# Nanobody substitutions against a Gilvimarinus cupin protein

The nanobody covers a patch of β-strands and neighboring loops on a cupin domain-containing protein from Gilvimarinus. The strands mix nonpolar and polar side chains, while the loops present acidic groups, a tyrosine and a histidine.

Target sequence: MSFHVIMSKVQNCSILTRSGEPETVEIGVVGWTLQTMNDSGVSLLVLRAEPEADYFAMHTSDEAWLAYVIKGCATLIAGSEPDDITDGIDCYAGDFITFDASTPHAWQTDGHSFEVVLAKLAA

Starting nanobody: QVQLVETGGGLVQTGGSLRLSCKASGRLSPPGRIGWFRQAPGKERDFVAKIQWVGTITTYADSVKGRFTISRDNASNMVYLLMNNLKPEDTAVYYCAAADLGRRPGVEAEDYEYWGQGTQVTVSS

Computed backbone of the complex, before any changes:
Amino acid sequence: MSFHVIMSKVQNCSILTRSGEPETVEIGVVGWTLQTMNDSGVSLLVLRAEPEADYFAMHTSDEAWLAYVIKGCATLIAGSEPDDITDGIDCYAGDFITFDASTPHAWQTDGHSFEVVLAKLAA
Amino acid sequence: QVQLVETGGGLVQTGGSLRLSCKASGRLSPPGRIGWFRQAPGKERDFVAKIQWVGTITTYADSVKGRFTISRDNASNMVYLLMNNLKPEDTAVYYCAAADLGRRPGVEAEDYEYWGQGTQVTVSS
């Protein structure tokens, strides 16, 4: 026995009829680009770095995120303040990363390309 | 200021192994990278390998990939270059180099700000 409800039964929710375009956001760090898509209560970010990208210095987000590395690699740098760097975690394509809200972090690609998608987590 | 001191060079036979060490002292801010370069007589300094100062992502020149391994010991601020299956063409002065973070890929000598004095590696046939 199989049972499922697919989008054709939802009046205002159709995956195939949505045609929004991602918004490109300038983030002020050379070699990095950010695209955002907010649709139907879902928020996604795609963060990309060129091989020559600058160090993406310590920053936080007010939201919690689940990230999935699409391509390349980078070191996710941990610290408590902009100049208090304590550790790093290497991230490769296929890895999942969870960010709690307000977690300080930085990205270093060091000559590698890097691409990650992030989904906003509910509080 | 970062100071770099290489050790571990010497004479080794073809097919042999050698481990170079680089002791880094002083301050890097923000997090940087350490690399190994080599200079054969009459040649420019060529990239060999690099590793991030924080984390462990590595990059190798094609000519050494699969034979050389760069690693780092966080507790001692040491960077190592393990060289296996050495060949006469690996004969060179090997330099440890360090750089602050930046947008350069770190595979050219000009990308590095701090240099050690070098250690000679000679591979005999």

All structures and binding effects here are predictions, and nothing has been measured. Numbering is sequential along each chain, without an antibody scheme, and residues belong to the nanobody unless assigned to the target. Each candidate is compared with its parent, the best design so far.

## Thr56 to Tyr and Leu101 to Ser

Thr56 to Tyr with Leu101 to Ser is computed to be favorable. In CDR2, position 56 keeps its backbone hydrogen bond to target Asp90 but loses the side-chain one. In CDR3, serine gives up leucine's packing against target Tyr55 and Gln108, and elsewhere Val54 loses its packing against target Asp87. These losses do not explain the gain. Both substitutions carry forward.

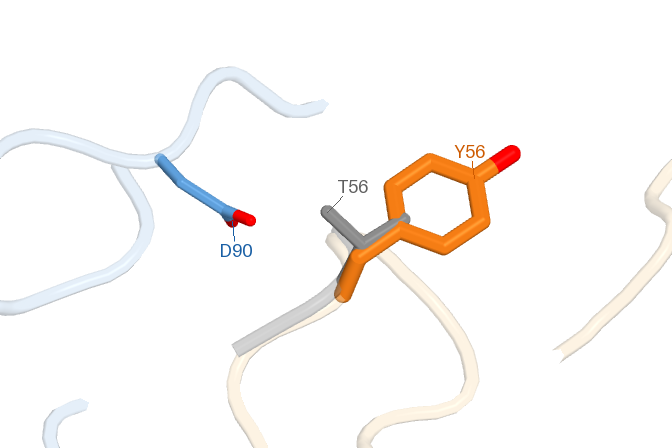
Thr56 to Tyr beside target Asp90, with the old side chain gray, the new one orange and target residues blue. Each close-up shows one of several predicted models, with close polar atoms joined by dashes; the discussion ignores those that don't recur across predictions.

## Gly32 to His

Gly32 to His is computed to be strongly unfavorable. This CDR1 glycine only grazes target Gln108, yet with histidine the nanobody cannot be placed reliably. There may be too little room for a ring, and the parent stays.

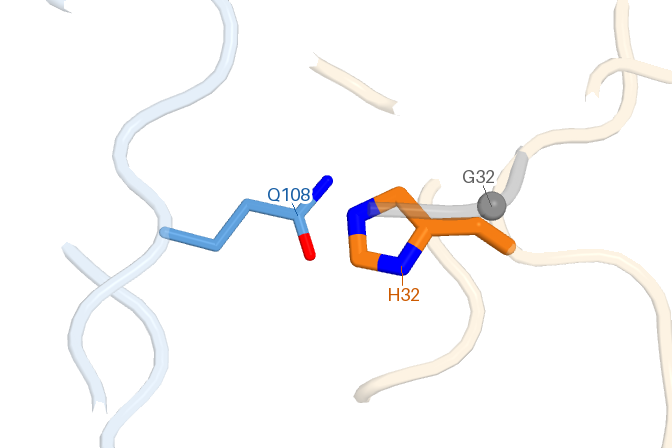
Gly32 to His, overlaid on the parent's pose near target Gln108.

## Gln52 to Arg and Pro105 to Asp

Together, Gln52 to Arg and Pro105 to Asp are computed to be highly unfavorable. The parent's Gln52 hydrogen-bonds to target Thr75 and the target Gln108 backbone, and rests against target Gln108 and Asp110. Pro105 merely brushes target Glu52. No dependable complex emerges; Gln52's closer involvement makes its replacement the likelier cause, though the pair cannot be separated.

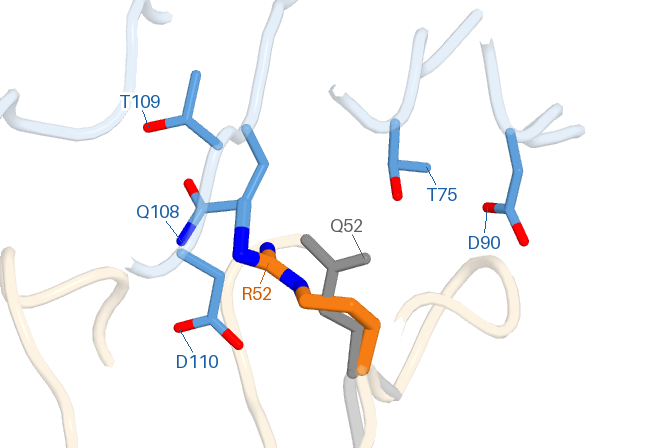
Gln52 to Arg among target Thr75, Gln108 and Asp110.

## Pro30 to Ala

On its own, Pro30 to Ala is computed to be unfavorable. Proline lies against a hydrophobic patch formed by target Tyr55, Ile77 and Ile85, whereas alanine makes no lasting contact and the nanobody sits differently. In this parent, the ring may help seat CDR1. Proline stays.

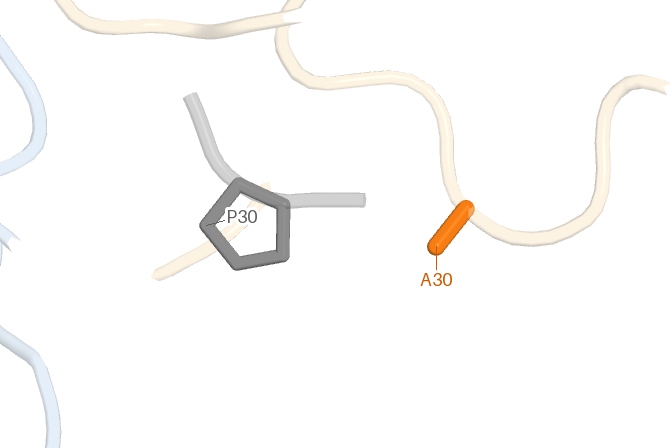
Pro30 to Ala, with the parent overlaid on the candidate's pose.

## Gly32 to Asn, Val54 to Ser, Thr59 to Asn and Arg104 to Gly

The combination of Gly32 to Asn, Val54 to Ser, Thr59 to Asn and Arg104 to Gly is computed to be very unfavorable. In the parent, Gly32 skims target Gln108, Val54 meets target Ile77 and Ile85, Thr59 hydrogen-bonds to target His112, and Arg104 forms a salt bridge with target Asp110. The candidate has no trustworthy binding mode and is dropped, with no single substitution identifiable as the cause.

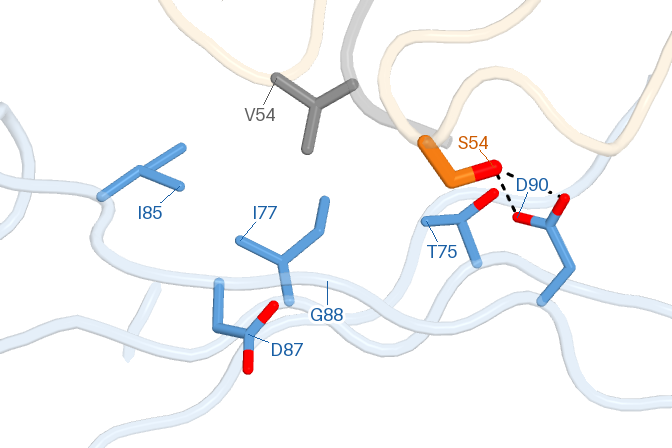
Val54 to Ser near target Ile77, Ile85 and Asp87.

## Arg104 to Gly

Taken alone, Arg104 to Gly is computed to be favorable. The salt bridge to target Asp110 gives way to a hydrogen bond from the glycine backbone to target Asp54. Glycine's flexibility may let CDR3 settle against that loop, while an exposed salt bridge often contributes little because water competes for both charges. Gly104 joins the parent.

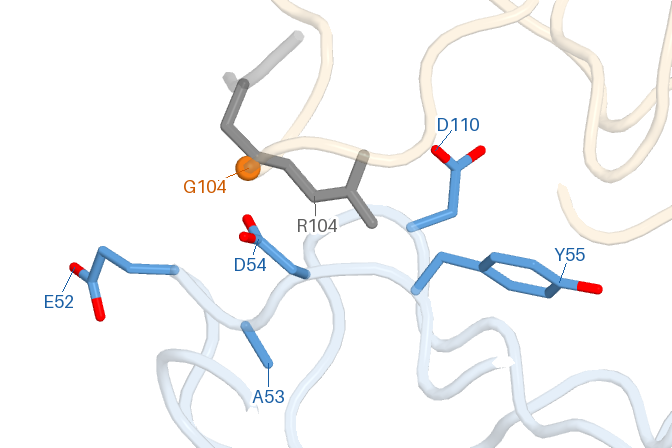
Arg104 to Gly with target Asp54, Tyr55 and Asp110.

## Pro30 to Ala, Gln52 to Ile, Arg103 to Lys and Val107 to Leu

A candidate carrying Pro30 to Ala, Gln52 to Ile, Arg103 to Lys and Val107 to Leu is computed to be favorable and becomes the parent. Ile52 lacks glutamine's hydrogen bonds but fits against target Thr75, Gln108 and Asp110. Ala30 contacts target Tyr55 and Ile77, where the parent's proline meets target Ile85. Lys103 leans on target Asp54 as arginine does, and position 107 still has no stable contact.

Nearby, Pro31 trades packing against target Gln108 for a backbone hydrogen bond to it, Ile57 reaches target Thr75, and Pro105 leaves target Glu52. Nonpolar packing by CDR2 may help, but no substitution can be credited individually. Ala30, unfavorable earlier, may suit this background or simply be outweighed.

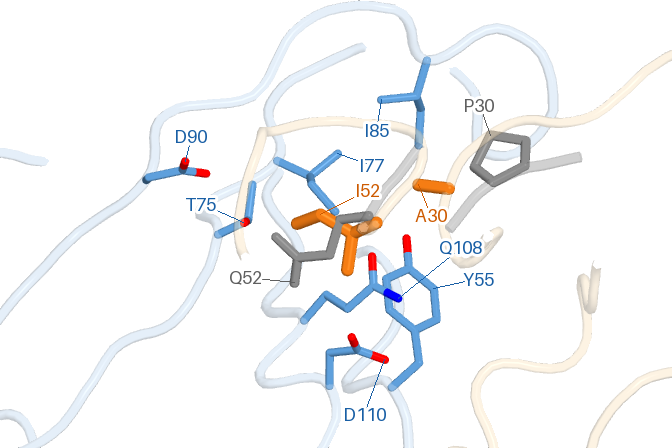
Gln52 to Ile and Pro30 to Ala with target Tyr55, Thr75, Ile77, Gln108 and Asp110.

## Ile57 to Tyr

Ile57 to Tyr is computed to be unfavorable by a wide margin. Isoleucine nestles among target Cys73, Ala74, Thr75, Asp90 and His112, while tyrosine yields no convincing complex. A long, rigid ring probably fits this site less well than a compact branched chain, so Ile57 remains.

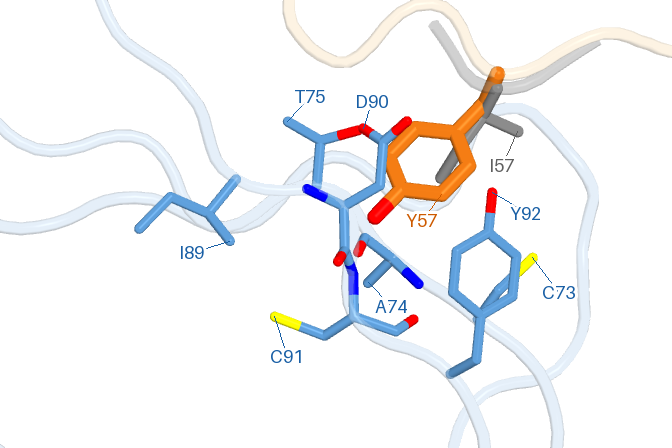
Ile57 to Tyr, overlaid on the parent's pose by target Cys73, Ala74, Thr75 and Asp90.

## Ile52 to Ala, Gly55 to Ser, Gly102 to Asn and Gly104 to Tyr

Changing Ile52 to Ala, Gly55 to Ser, Gly102 to Asn and Gly104 to Tyr is computed to be strongly unfavorable. The set shortens the side chain facing target Thr75, Gln108 and Asp110, and enlarges Gly55 beside target Thr75 and Asp90. It also replaces the CDR3 glycines whose backbones bond to target Tyr55 and Asp54. Lost packing or an altered loop shape could explain why placement becomes uncertain. None is kept.

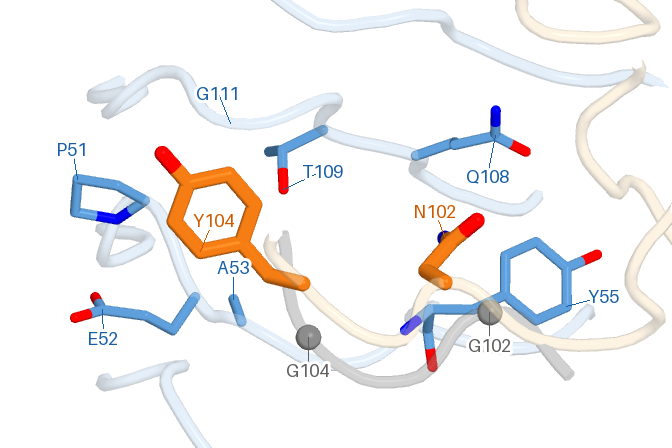
Gly102 to Asn and Gly104 to Tyr near target Glu52, Ala53, Tyr55 and Gln108.

## Gly104 to Ser

The single substitution Gly104 to Ser is computed to be highly unfavorable. Glycine's backbone bonds to target Asp54, but serine leaves no reliable arrangement to inspect. That bond may require a loop geometry best suited to glycine. Size alone is an unlikely explanation, since earlier parents accommodate arginine through a different contact. Gly104 stays.

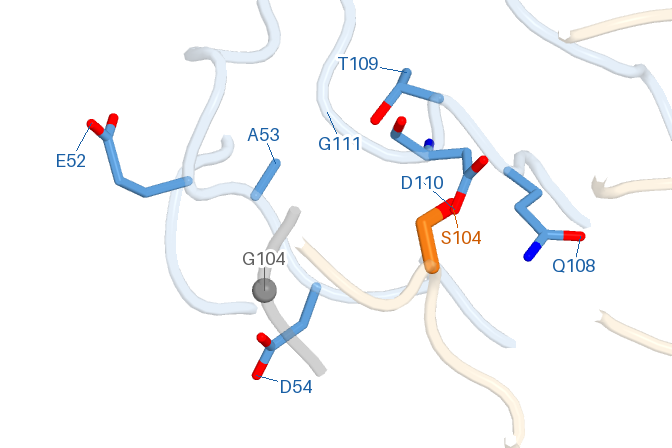
Gly104 to Ser, overlaid on the parent's pose near target Glu52, Asp54 and Asp110.

## Gly55 to Arg

The effect of Gly55 to Arg is computed to be very unfavorable. Glycine makes only glancing contact with target Thr75 and Asp90, and arginine gives no well-defined complex despite the nearby negative charge. Crowding or strain in the CDR2 turn is plausible. The parent is unchanged.

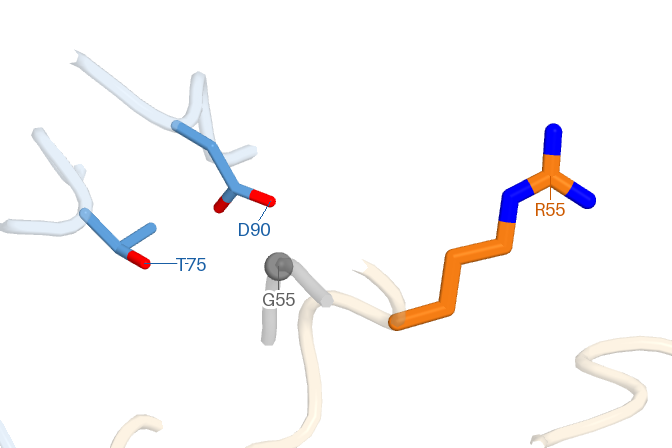
Gly55 to Arg, overlaid on the parent's pose beside target Thr75 and Asp90.

## Ala30 to Gly, Val54 to Tyr, Ile57 to Tyr and Gly102 to Val

As a group, Ala30 to Gly, Val54 to Tyr, Ile57 to Tyr and Gly102 to Val are computed to be strongly unfavorable. The parent has Ala30 against target Tyr55 and Ile77, Val54 loosely over the target strands, and Gly102 bonded backbone to backbone with target Tyr55. The candidate cannot be positioned with confidence and is discarded. Replacing the well-packed Ile57 with tyrosine does this alone, so little follows about the others.

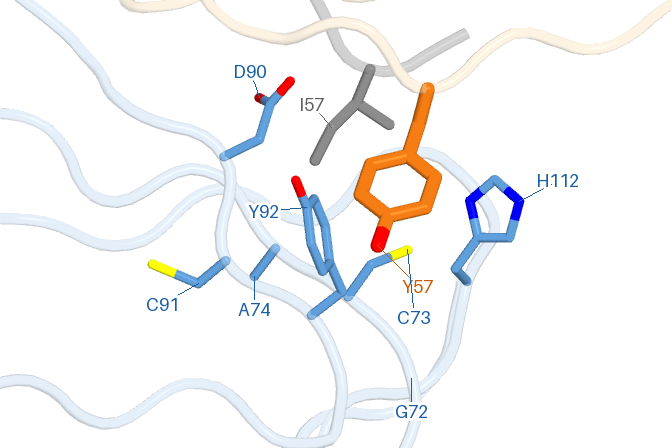
Ile57 to Tyr among target Cys73, Ala74, Asp90, Tyr92 and His112.

## Ala99 to Thr

Ala99 to Thr is computed to be favorable and carries forward. Neither residue holds a contact with the target. Elsewhere, Arg33 gains packing against target Asp110, while Lys50 loses its hydrogen bond to that residue's backbone. An indirect effect from the base of CDR3 is possible, but the contacts do not settle the cause.

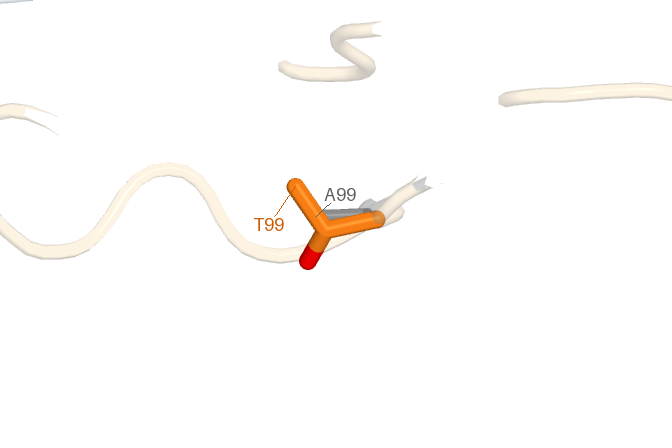
Ala99 to Thr, with no target residue close enough to draw.

## Ala109 to Pro

Ala109 to Pro is computed to be essentially neutral. This CDR3 position makes no persistent target contact with either side chain, which may explain the tolerance. The parent keeps alanine.

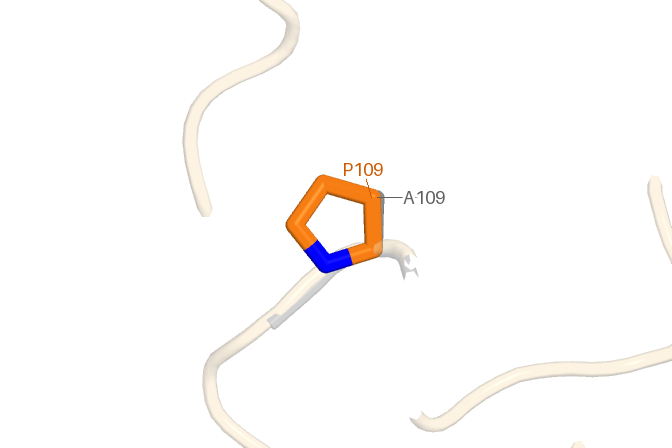
Ala109 to Pro, with no target residue within drawing range.

## Lys50 to Arg

Changing Lys50 to Arg is computed to be unfavorable. Arginine preserves the packing and salt bridge with target Asp110 and adds a hydrogen bond to its backbone, so the contacts do not account for the decline. The broader guanidinium group may be harder to accommodate with Arg33 engaging the same aspartate. Lysine stays.

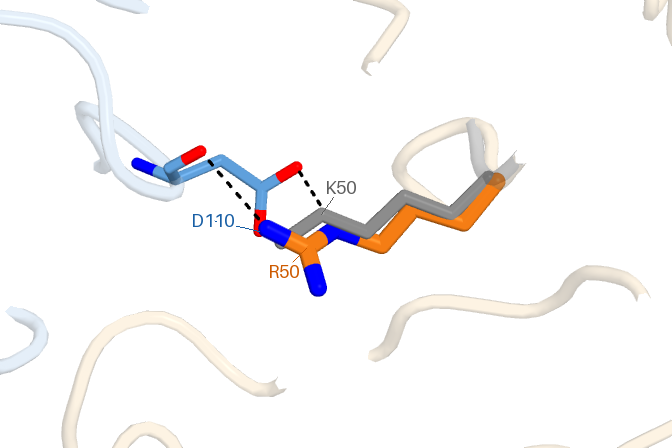
Lys50 to Arg beside target Asp110.

## Ile57 to Arg

The Ile57 to Arg candidate is computed to be unfavorable. Arginine still lies against target Cys73, Ala74 and Asp90, reaches target Tyr92 and Thr109, and forms hydrogen bonds involving target Thr75, Asp90, Gln108 and Thr109. However, packing against target His112 disappears, as does Thr58's backbone hydrogen bond to it. Those losses, or the cost of partly burying a charge, may outweigh the additions. Ile57 is retained.

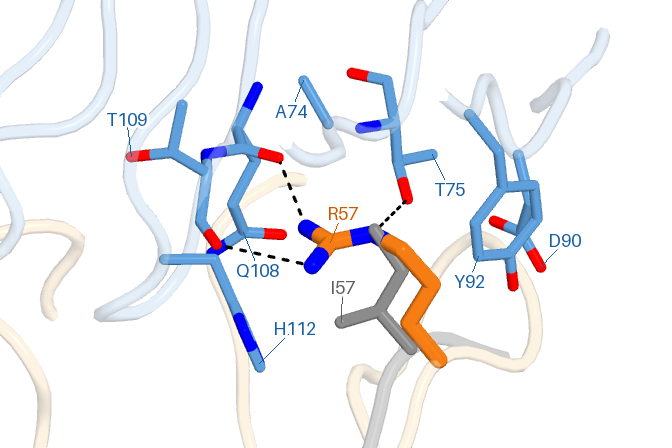
Ile57 to Arg among target Thr75, Asp90, Tyr92, Gln108 and His112.

## Ala30 to Tyr

Ala30 to Tyr is computed to be unfavorable. Alanine contacts target Ile85 in this parent, and tyrosine extends the coverage to target Tyr55, Ile77 and Ala106. Meanwhile, Arg33 loses packing against target Asp110, and Ile57 against target Asp90. The ring may fill its own site while nudging the rest of the interface out of place, and it is not kept.

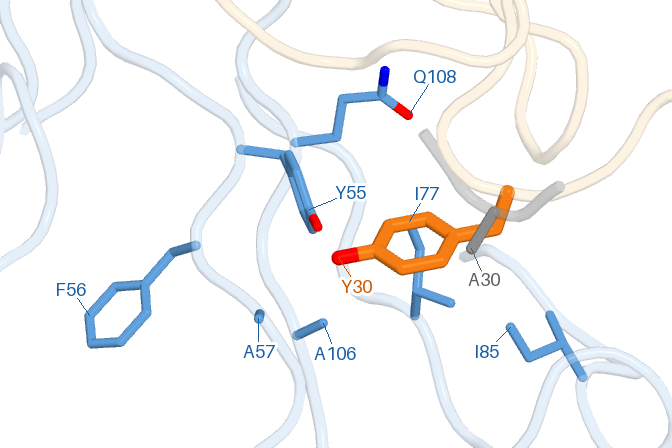
Ala30 to Tyr with target Tyr55, Ile77, Ile85 and Ala106.

## The best design

The Ala99 to Thr candidate is the best overall, computed to be far more favorable than the start, with a confidently predicted interface. It also carries Pro30 to Ala, Gln52 to Ile, Thr56 to Tyr, Leu101 to Ser, Arg103 to Lys, Arg104 to Gly and Val107 to Leu.

Final sequence: QVQLVETGGGLVQTGGSLRLSCKASGRLSAPGRIGWFRQAPGKERDFVAKIIWVGYITTYADSVKGRFTISRDNASNMVYLLMNNLKPEDTAVYYCAATDSGKGPGLEAEDYEYWGQGTQVTVSS

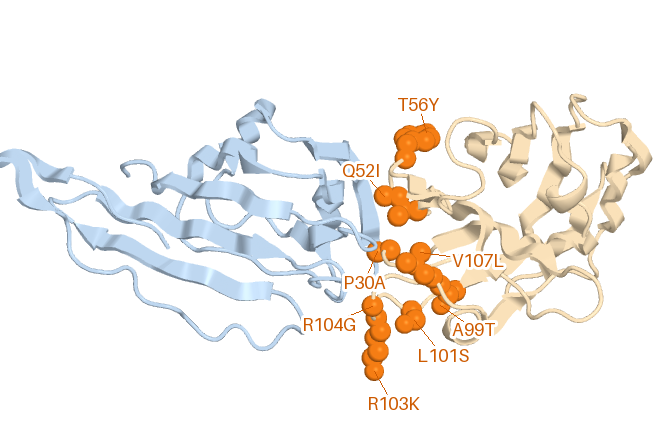
The whole final complex, with the target pale blue, the nanobody pale orange and side chains that differ from the start as orange spheres.

## What this target wants from a binder

Over the strands, the predictions favor compact nonpolar side chains. Ile57, between target Cys73, Ala74, Thr75, Asp90 and His112, is the clearest case, outperforming both tyrosine and arginine. Ile52 on target Thr75, Val54 on target Ile77 and Ala30 on target Ile85 extend this surface, although their individual benefits are not established. Pro31 rests against target Tyr55 in the adjacent loop.

At target Asp110, the favored design supplies positive charge through Arg33 and Lys50, with lysine preferred to arginine at position 50. Thr59 offers a hydroxyl to target His112. The remaining hydrogen bonds come from the binder's backbone: Pro31 to target Gln108, Tyr56 to target Asp90, Thr58 to target His112, Gly102 to target Tyr55, and Gly104 to target Asp54, which Lys103 also contacts.

The predictions favor keeping glycine at binder positions 32, 55 and 104, and possibly at 102, which is changed only in combinations. They argue against adding bulk at positions 30, 50 and 57, where larger side chains gain local contacts yet weaken predicted binding.